# A nanobody against a PqqD family chaperone

## The starting design

The target is a lasso peptide biosynthesis PqqD family chaperone from an unclassified Kitasatospora, and the sequence used may be one domain of it. The binder is a 125-residue nanobody. All structures and outcomes described here come from computation, not experiment.

Target sequence: MTPRVVPHVTLVRESEAAVLLDKKSGKYFRLNRLGADVFELLSAGQSPEEITETLRKRFPAARERIPEDVLRLVEQLRAARIVVDR

Starting binder: QVQLQESGGGTVQPGGSLKLSCSAAPEAFKRFQLMGWFRQAPGQEREFVAGIDASGLLTYYADSVKGRFTISRDNAMNAVYLQMNSVKAEDTAVYYCAATGSRRPSRYAEDWAYWGQGTQVTVSS

Predicted structure:
């Protein structure tokens, strides 16, 4: 099962951060730089494992935290109904 | 028994800044899936202010504080913070730290299981 972003949620970049807008509910969430990058890579079809490796190269100082942060954020996005398994 | 401890309240002038802190014991902090801030002005219902997830990467805010307040999280310090900038008289309230083991984001006080005792913020000239 690969997590995928639902079609009615869009991301709008604000500088390095981002806003997620759920067009069905009108709810919004903010993501910091790392979170916004995770969301964009999910939207581009990368698996959590691929995202982890991509971001470990992009953010070397955060290498140790990234595997857990990606997993926790994907779980959070699933709980918020932004991400589903397919 | 879970204890959330707020600090940092006080008096601030309109347009000024103040930072609130909320801490918990490490064992409890690790199990919280959402933490956040509510506030209550005299004669008003408790109002959602801001929320943050366990990773610290996802946040959400009440419209009334969007762009002025920032919630953040330091897992090494077992703490959540509320940075209040450009404060207004309407921000005067008791601020409560709140937490829940549920991952589902909520802006409703009844969905949050754990509460601090509150810290007073007064905006006055």
């Amino acid at each position: 099962m690969t997590p995928r972003v639902v079609p009615h949620v869009t991301l709008v970049r604000e500088s390095e951060a981002a806003v997620l807008l759920d067009k069905k509910s009108g709810k919004y969430f903010r993501l910091n730089r790392l979170g916004a990058d995770v969301f964009e890579l999910l939207s581009a079809g990368q698996s959590p494992e691929e995202i982890t490796e991509t971001l470990r190269k992009r953010f070397p100082a955060a290498r140790e935290r990234i595997p857990e942060d990606v997993l926790r954020l994907v779980e959070q996005l699933r709980a918020a109904r932004i991400v589903v398994d397919r | 028994q879970v204890q959330l401890q707020e600090s940092g309240g006080g008096t601030v002038q309109p347009g000024g800044s103040l930072k609130l802190s909320c801490s918990a014991a490490p064992e409890a902090f690790k199990r919280f899936q959402l933490m956040g801030w509510f506030r209550q002005a005299p004669g008003q219902e408790r109002e959602f202010v801001a929320g943050i997830d366990a990773s610290g990467l996802l946040t959400y805010y009440a419209d009334s504080v969007k762009g002025r307040f920032t919630i953040s999280r330091d897992n090494a310090m077992n703490a959540v913070y509320l940075q209040m900038n450009s404060v207004k008289a309407e921000d005067t309230a008791v601020y409560y730290c709140a937490a829940t083991g549920s991952r589902r984001p909520s802006r409703y006080a009844e969905d949050w299981a754990y509460w601090g005792q509150g810290t007073q913020v007064t905006v006055s000239s």

Residues are numbered sequentially along each chain, not by an antibody scheme.

The binder's CDR2 loop runs alongside a target strand, with backbone hydrogen bonds joining binder Thr59 to target Arg30 and binder Leu57 to target Asn32. Leu57 also packs against the target's Asn32, Leu34, Gly35 and Leu73. The binder's Leu58, Tyr60 and Pro105 gather around target Phe29, while its Tyr61, Lys66 and Arg107 meet target Tyr28. On a neighboring target helix, Gln76 contacts the binder's Asp53 and Arg103.

Each round makes one swap in the running best, initially this design.

## Round 1: R104K

Should the binder carry R104K, its predicted affinity for the target will rise. Arg104, in CDR3, lies near the like charge of target Arg81. Lysine is also positive, but it avoids that approach and only brushes target Ala79. Reduced repulsion plausibly outweighs the loss of the hydrogen bond from binder Arg107 to target Tyr28. R104K is carried forward.

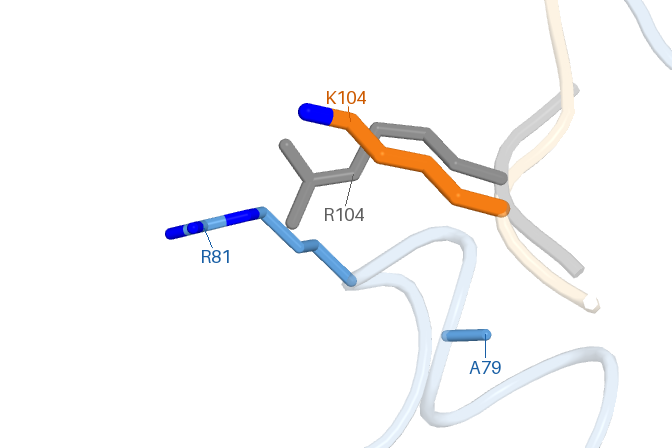
R104K near target Ala79 and Arg81, with the old side chain gray, the new one orange and target residues blue. Dashes in these pictures mark polar contacts in a single prediction; only those that persist from model to model count as bonds in the text.

## Round 2: L58D

Once L58D is made, the predicted interaction is severely undermined. Leu58, in CDR2, rests against the target's Phe29, Leu31 and Leu73, whereas the aspartate variant has no reliable pose. A carboxylate in this hydrophobic patch would probably give up water without finding a compensating partner. Leu58 stays.

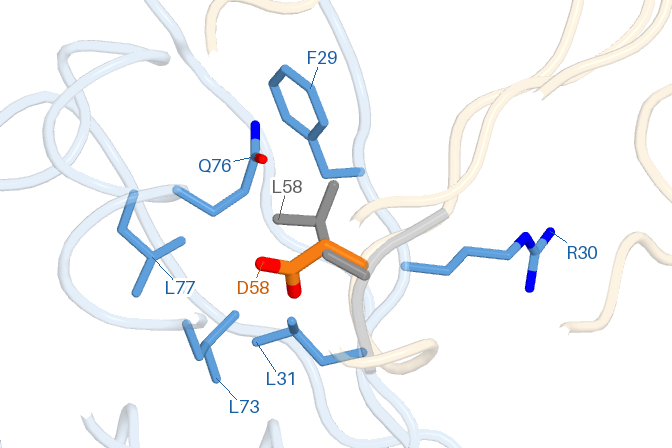
L58D, overlaid on the earlier pose, near target Phe29, Leu31 and Leu73.

## Round 3: A54L

When you put A54L into the binder, predicted affinity falls sharply. Ala54, in CDR2, only grazes target Arg72, and leucine packs against it. The added contact does not explain the decline, though the extra bulk may strain the loop. Ala54 is retained.

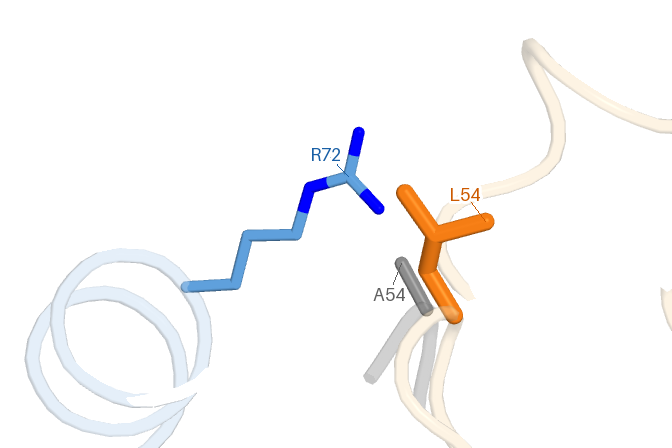
A54L beside target Arg72.

## Round 4: T59N

The T59N variant's affinity is estimated to be far lower than that of the running best. Thr59 pairs backbone to backbone with target Arg30, but with asparagine the complex cannot be placed confidently. Although the bond uses main-chain atoms, the side chain may still matter, since β-branched threonine favors an extended strand more than asparagine does. The swap is dropped.

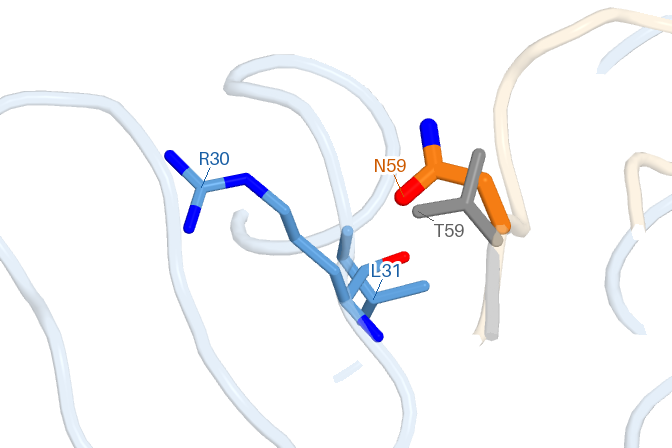
T59N alongside target Arg30 and Leu31.

## Round 5: G56Y

In the G56Y variant, the modelled interaction is greatly weakened. Gly56, in CDR2, lightly touches target Asn32, and tyrosine leaves the binding arrangement uncertain. Glycine permits tight turns and takes little room, so a large ring could distort the loop or crowd the target. Gly56 remains.

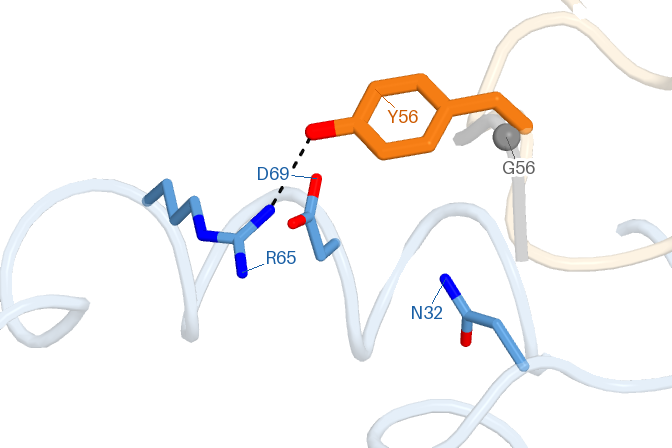
G56Y near target Asn32, Arg65 and Asp69.

## Round 6: Y108T

Should the binder carry Y108T, its affinity is expected to rise. Neither residue at this CDR3 position makes a lasting target contact, but neighboring Arg107 regains its hydrogen bond to the backbone of target Tyr28. The benefit may therefore be indirect, with the smaller side chain letting the loop settle differently. Y108T joins R104K in the running best.

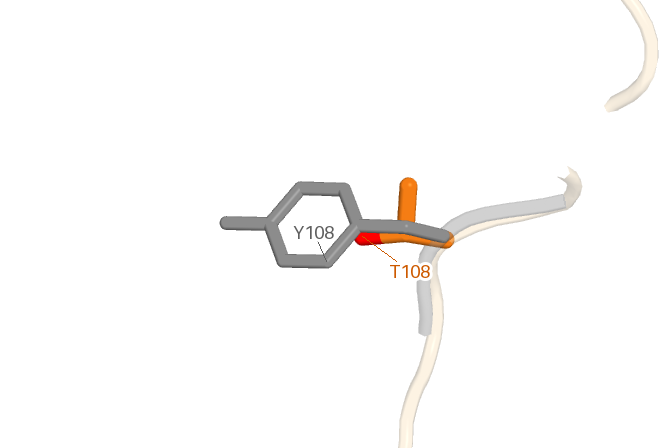
Y108T, with no target residue close enough to be drawn.

## Round 7: S55E

Once S55E is made, the computed interaction is badly undermined. Ser55, in CDR2, skims the target's Asp69, Arg72 and Leu73, while the glutamate variant yields no dependable pose. Glutamate might seem a partner for Arg72, but it probably needs more room than is available and brings negative charge toward Asp69. The swap is set aside.

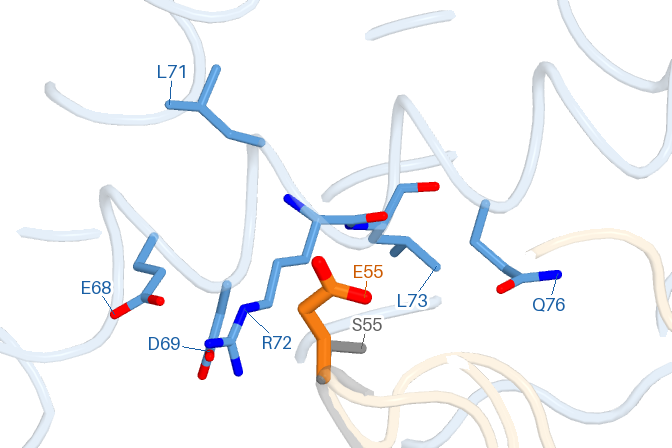
S55E, overlaid on the earlier pose, near target Asp69, Arg72 and Leu73.

## Round 8: L34I

When you put L34I into the binder, predicted affinity falls. The binder's Leu34, in CDR1, just reaches target Gln76, and isoleucine makes no persistent contact. Binder Leu57 gains packing on target Asp69, but binder Arg103 loses its backbone hydrogen bond to Gln76. Moving the side-chain branch may shift the adjacent loops. The leucine is kept.

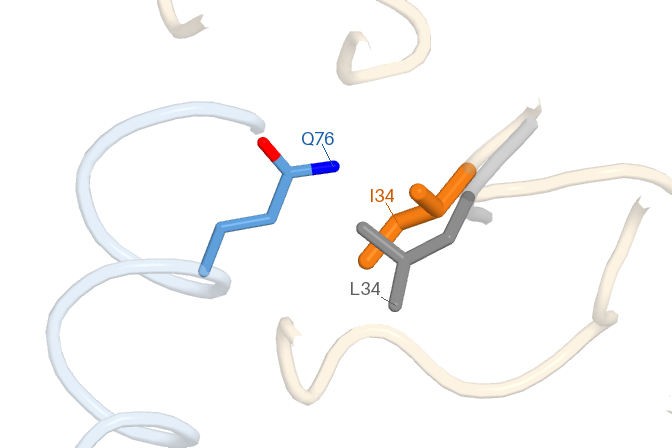
L34I near target Gln76.

## Round 9: D53H

The D53H variant's affinity is estimated to be well below that of the running best. Asp53, in CDR2, packs against target Gln76, and with histidine no trustworthy pose emerges. The ring may be too bulky here, or the loop may depend on aspartate to hold its shape. Asp53 stays.

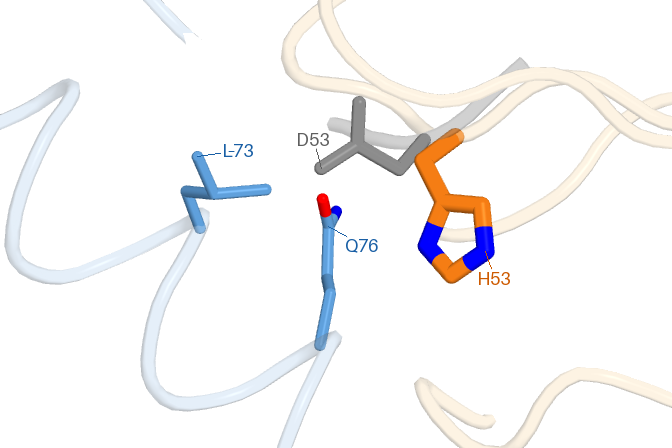
D53H beside target Leu73 and Gln76.

## Round 10: R103F

In the R103F variant, the predicted interaction is strengthened. At this stage Arg103, in CDR3, packs on target Glu75 and hydrogen-bonds through its backbone to target Gln76. Phenylalanine gives up that bond but lies against Arg72, Glu75 and Gln76. Long polar side chains have hydrocarbon stems that can support a ring, and removing a positive charge near Arg72 may also help.

Elsewhere, binder Gln33 gains a hydrogen bond to target Arg72, binder Ala54 packs on the same arginine, and binder Leu57 packs on target Asp69. R103F is carried forward.

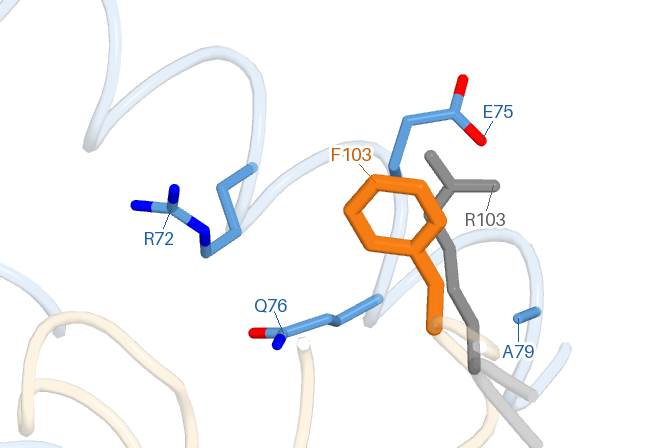
R103F with target Arg72, Glu75, Gln76 and Ala79.

## Round 11: K104Y

Should the binder carry K104Y, its predicted affinity will fall steeply. Lys104 has only a glancing contact with target Ala79, yet the tyrosine variant cannot be positioned reliably. That contact hardly explains so large a change, although a rigid ring may fit CDR3 less well than a flexible chain. Lys104 is retained.

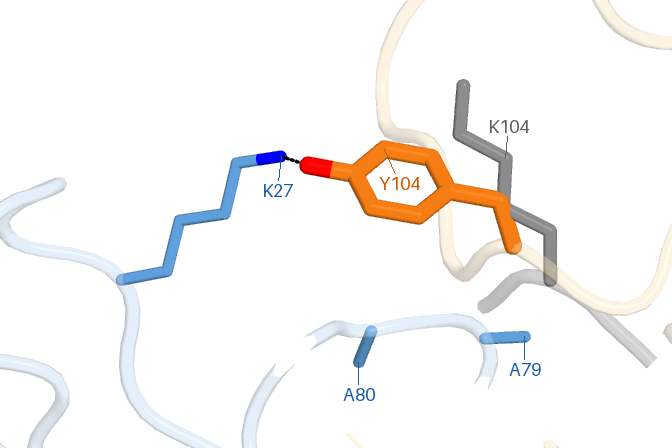
K104Y near target Lys27, Ala79 and Ala80.

## Round 12: L58Y

Once L58Y is made, the modelled interaction is severely undermined. Leucine's packing on target Phe29, Leu31 and Leu73 gives way to an uncertain pose. Tyrosine offers plenty of nonpolar surface, but it is longer, flatter and tipped with a hydroxyl. Taken with L58D, this suggests that the patch selects for shape as well as hydrophobicity. Leu58 remains.

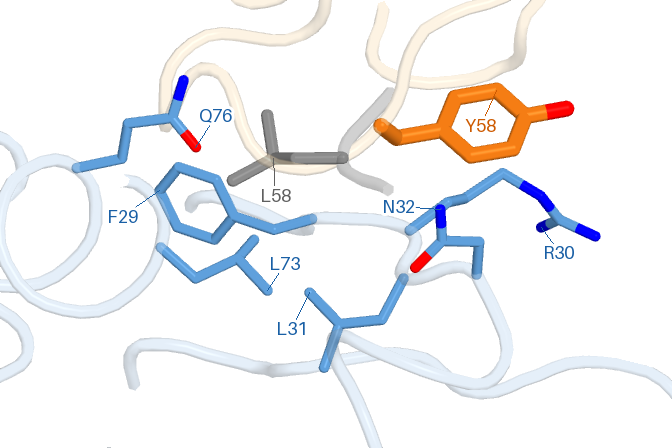
L58Y among target Phe29, Leu31, Leu73 and Gln76.

## Round 13: F103I

When you put F103I into the binder, predicted affinity drops sharply. Isoleucine keeps phenylalanine's contacts with target Glu75 and Gln76 but not with Arg72, and binder Arg107 stops packing on target Lys27. These losses need not be the cause, since branching next to the backbone could itself disturb CDR3. The swap is dropped.

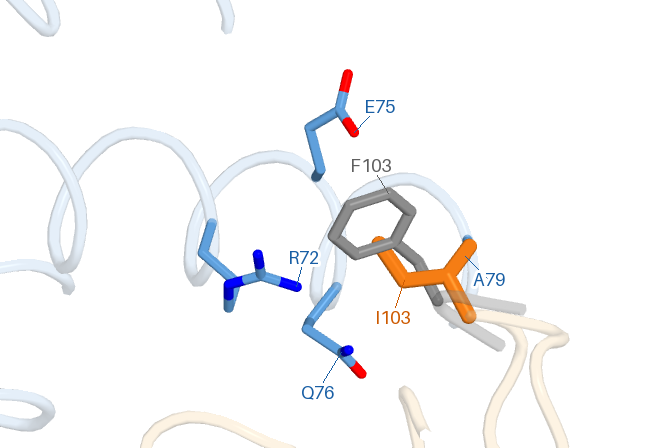
F103I with target Arg72, Glu75, Gln76 and Ala79.

## Round 14: S55G

The S55G variant's affinity is estimated to be higher than that of the running best. Ser55 now grazes the target's Arg65, Asp69 and Arg72, whereas glycine forms a backbone hydrogen bond to Arg65. Removing the side chain probably lets the loop move closer or turn more freely, consistent with the result for the larger glutamate. Although binder Arg107 loses its packing on target Lys27, S55G is carried forward.

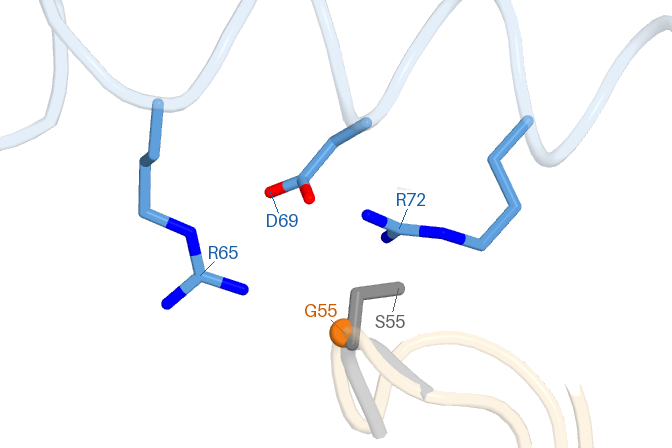
S55G near target Arg65, Asp69 and Arg72.

## Round 15: F103L

In the F103L variant, the predicted interaction is roughly preserved. Leucine packs only on target Gln76, giving up the ring's contacts with Arg72 and Glu75, so those appear dispensable. The contrast with isoleucine points toward the position of the branch, although that swap was made before S55G. With no clear gain, Phe103 stays.

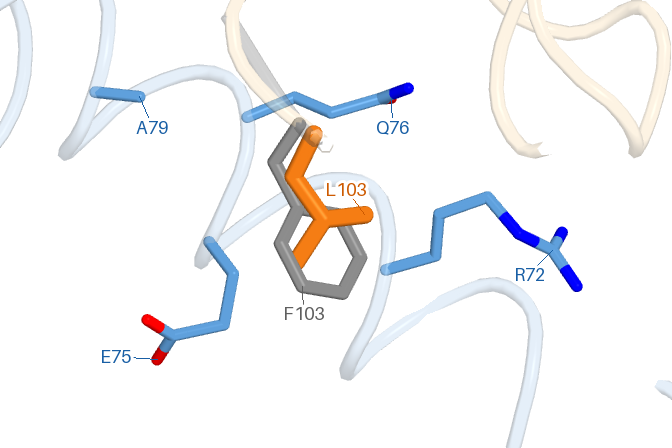
F103L with target Arg72, Glu75, Gln76 and Ala79.

## Round 16: F103Y

Should the binder carry F103Y, its predicted affinity will hold about steady. Tyrosine lies against the target's Arg72, Glu75 and Gln76, just as phenylalanine does. The hydroxyl seems to be accommodated on this polar surface without adding a useful bond. The running best keeps Phe103.

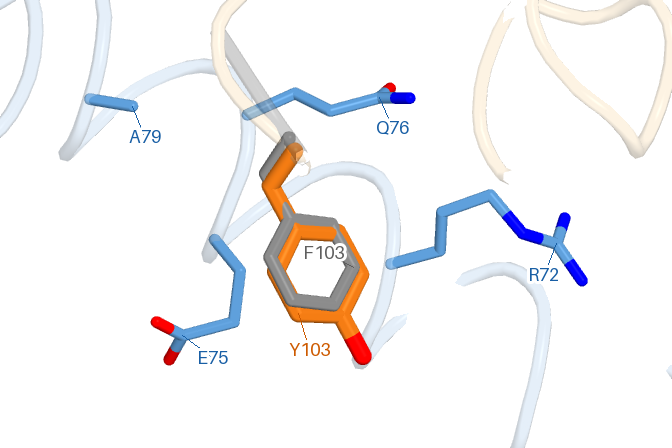
F103Y with target Arg72, Glu75, Gln76 and Ala79.

## Round 17: L58P

Once L58P is made, the computed interaction is greatly undermined, and no convincing pose remains. Proline is nonpolar but probably cannot reach target Phe29, Leu31 and Leu73 as leucine does. It also constrains the backbone between binder Leu57 and Thr59, both of which hydrogen-bond to the target's main chain. Leu58 is retained.

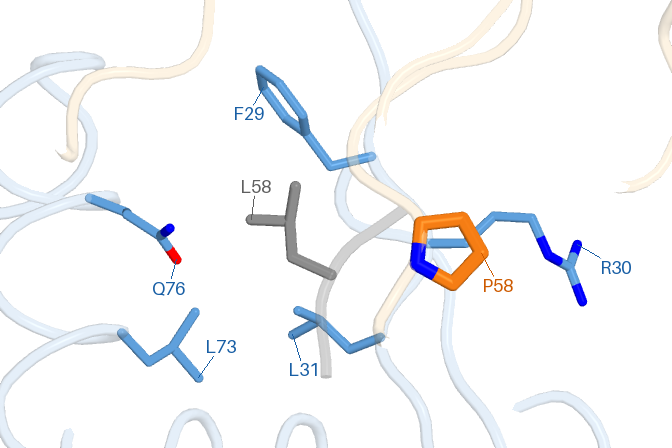
L58P, overlaid on the earlier pose, near target Phe29, Arg30, Leu31 and Leu73.

## Round 18: L57Q

When you put L57Q into the binder, predicted affinity falls steeply. Leu57 pairs its backbone with target Asn32 and packs on Asn32, Leu34, Gly35 and Asp69, while the glutamine variant has no well-defined pose. Glutamine could in principle make the same backbone bond, so the likelier problem is a polar amide replacing a snug nonpolar group. The swap is set aside.

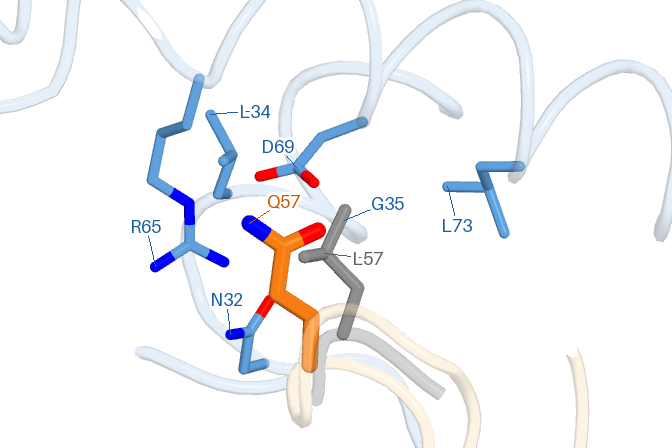
L57Q, overlaid on the earlier pose, near target Asn32, Leu34, Gly35 and Asp69.

## Round 19: P105T

The P105T variant's affinity is estimated to be far lower than that of the running best. Pro105, in CDR3, rests on target Phe29 and Ala80, and with threonine the binder's placement becomes unreliable. Proline probably supplies both a nonpolar face and a fixed bend in the loop, and threonine reproduces neither well. Pro105 stays.

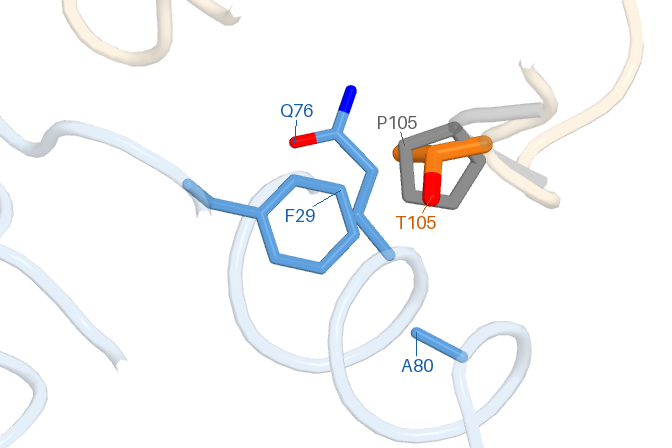
P105T, overlaid on the earlier pose, near target Phe29, Gln76 and Ala80.

## The final design

The best design overall is the one from round 14, carrying S55G/R103F/R104K/Y108T. It is predicted to bind far better than the starting design, and its interface is modelled with confidence.

Final binder: QVQLQESGGGTVQPGGSLKLSCSAAPEAFKRFQLMGWFRQAPGQEREFVAGIDAGGLLTYYADSVKGRFTISRDNAMNAVYLQMNSVKAEDTAVYYCAATGSFKPSRTAEDWAYWGQGTQVTVSS

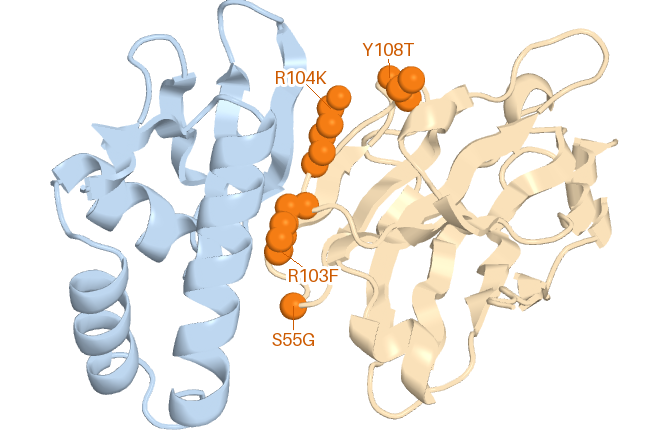
The final complex, with the target pale blue, the binder pale orange and the side chains that differ from the start as orange spheres.

## What this target wants from a binder

The predictions favor a CDR2 that pairs its backbone with target Arg30 and Asn32, using strand-friendly threonine at binder position 59 and leucine at 57. They also favor close nonpolar packing around target Phe29, Leu31 and Leu73, with leucine at binder position 58 and proline at 105 covering Phe29. Binder Tyr60 adds to that cover, and Tyr61, Lys66 and Arg107 engage target Tyr28, though none of these was varied.

Toward the target helices, the predictions favor compact binder residues: Asp53, Ala54, Gly55 and Gly56, with the Gly55 backbone reaching target Arg65. Position 103, over target Gln76, suits phenylalanine, tyrosine or leucine. Lysine is preferred to arginine at 104, near target Arg81, and threonine to tyrosine at 108, apparently through an indirect effect.

The changes to avoid, on these predictions, are added bulk at binder positions 53 to 56, a polar replacement at 57, and a charged, aromatic or backbone-constraining residue at 58. Asparagine at 59, isoleucine at 34 or 103, tyrosine at 104 and threonine at 105 are also disfavored.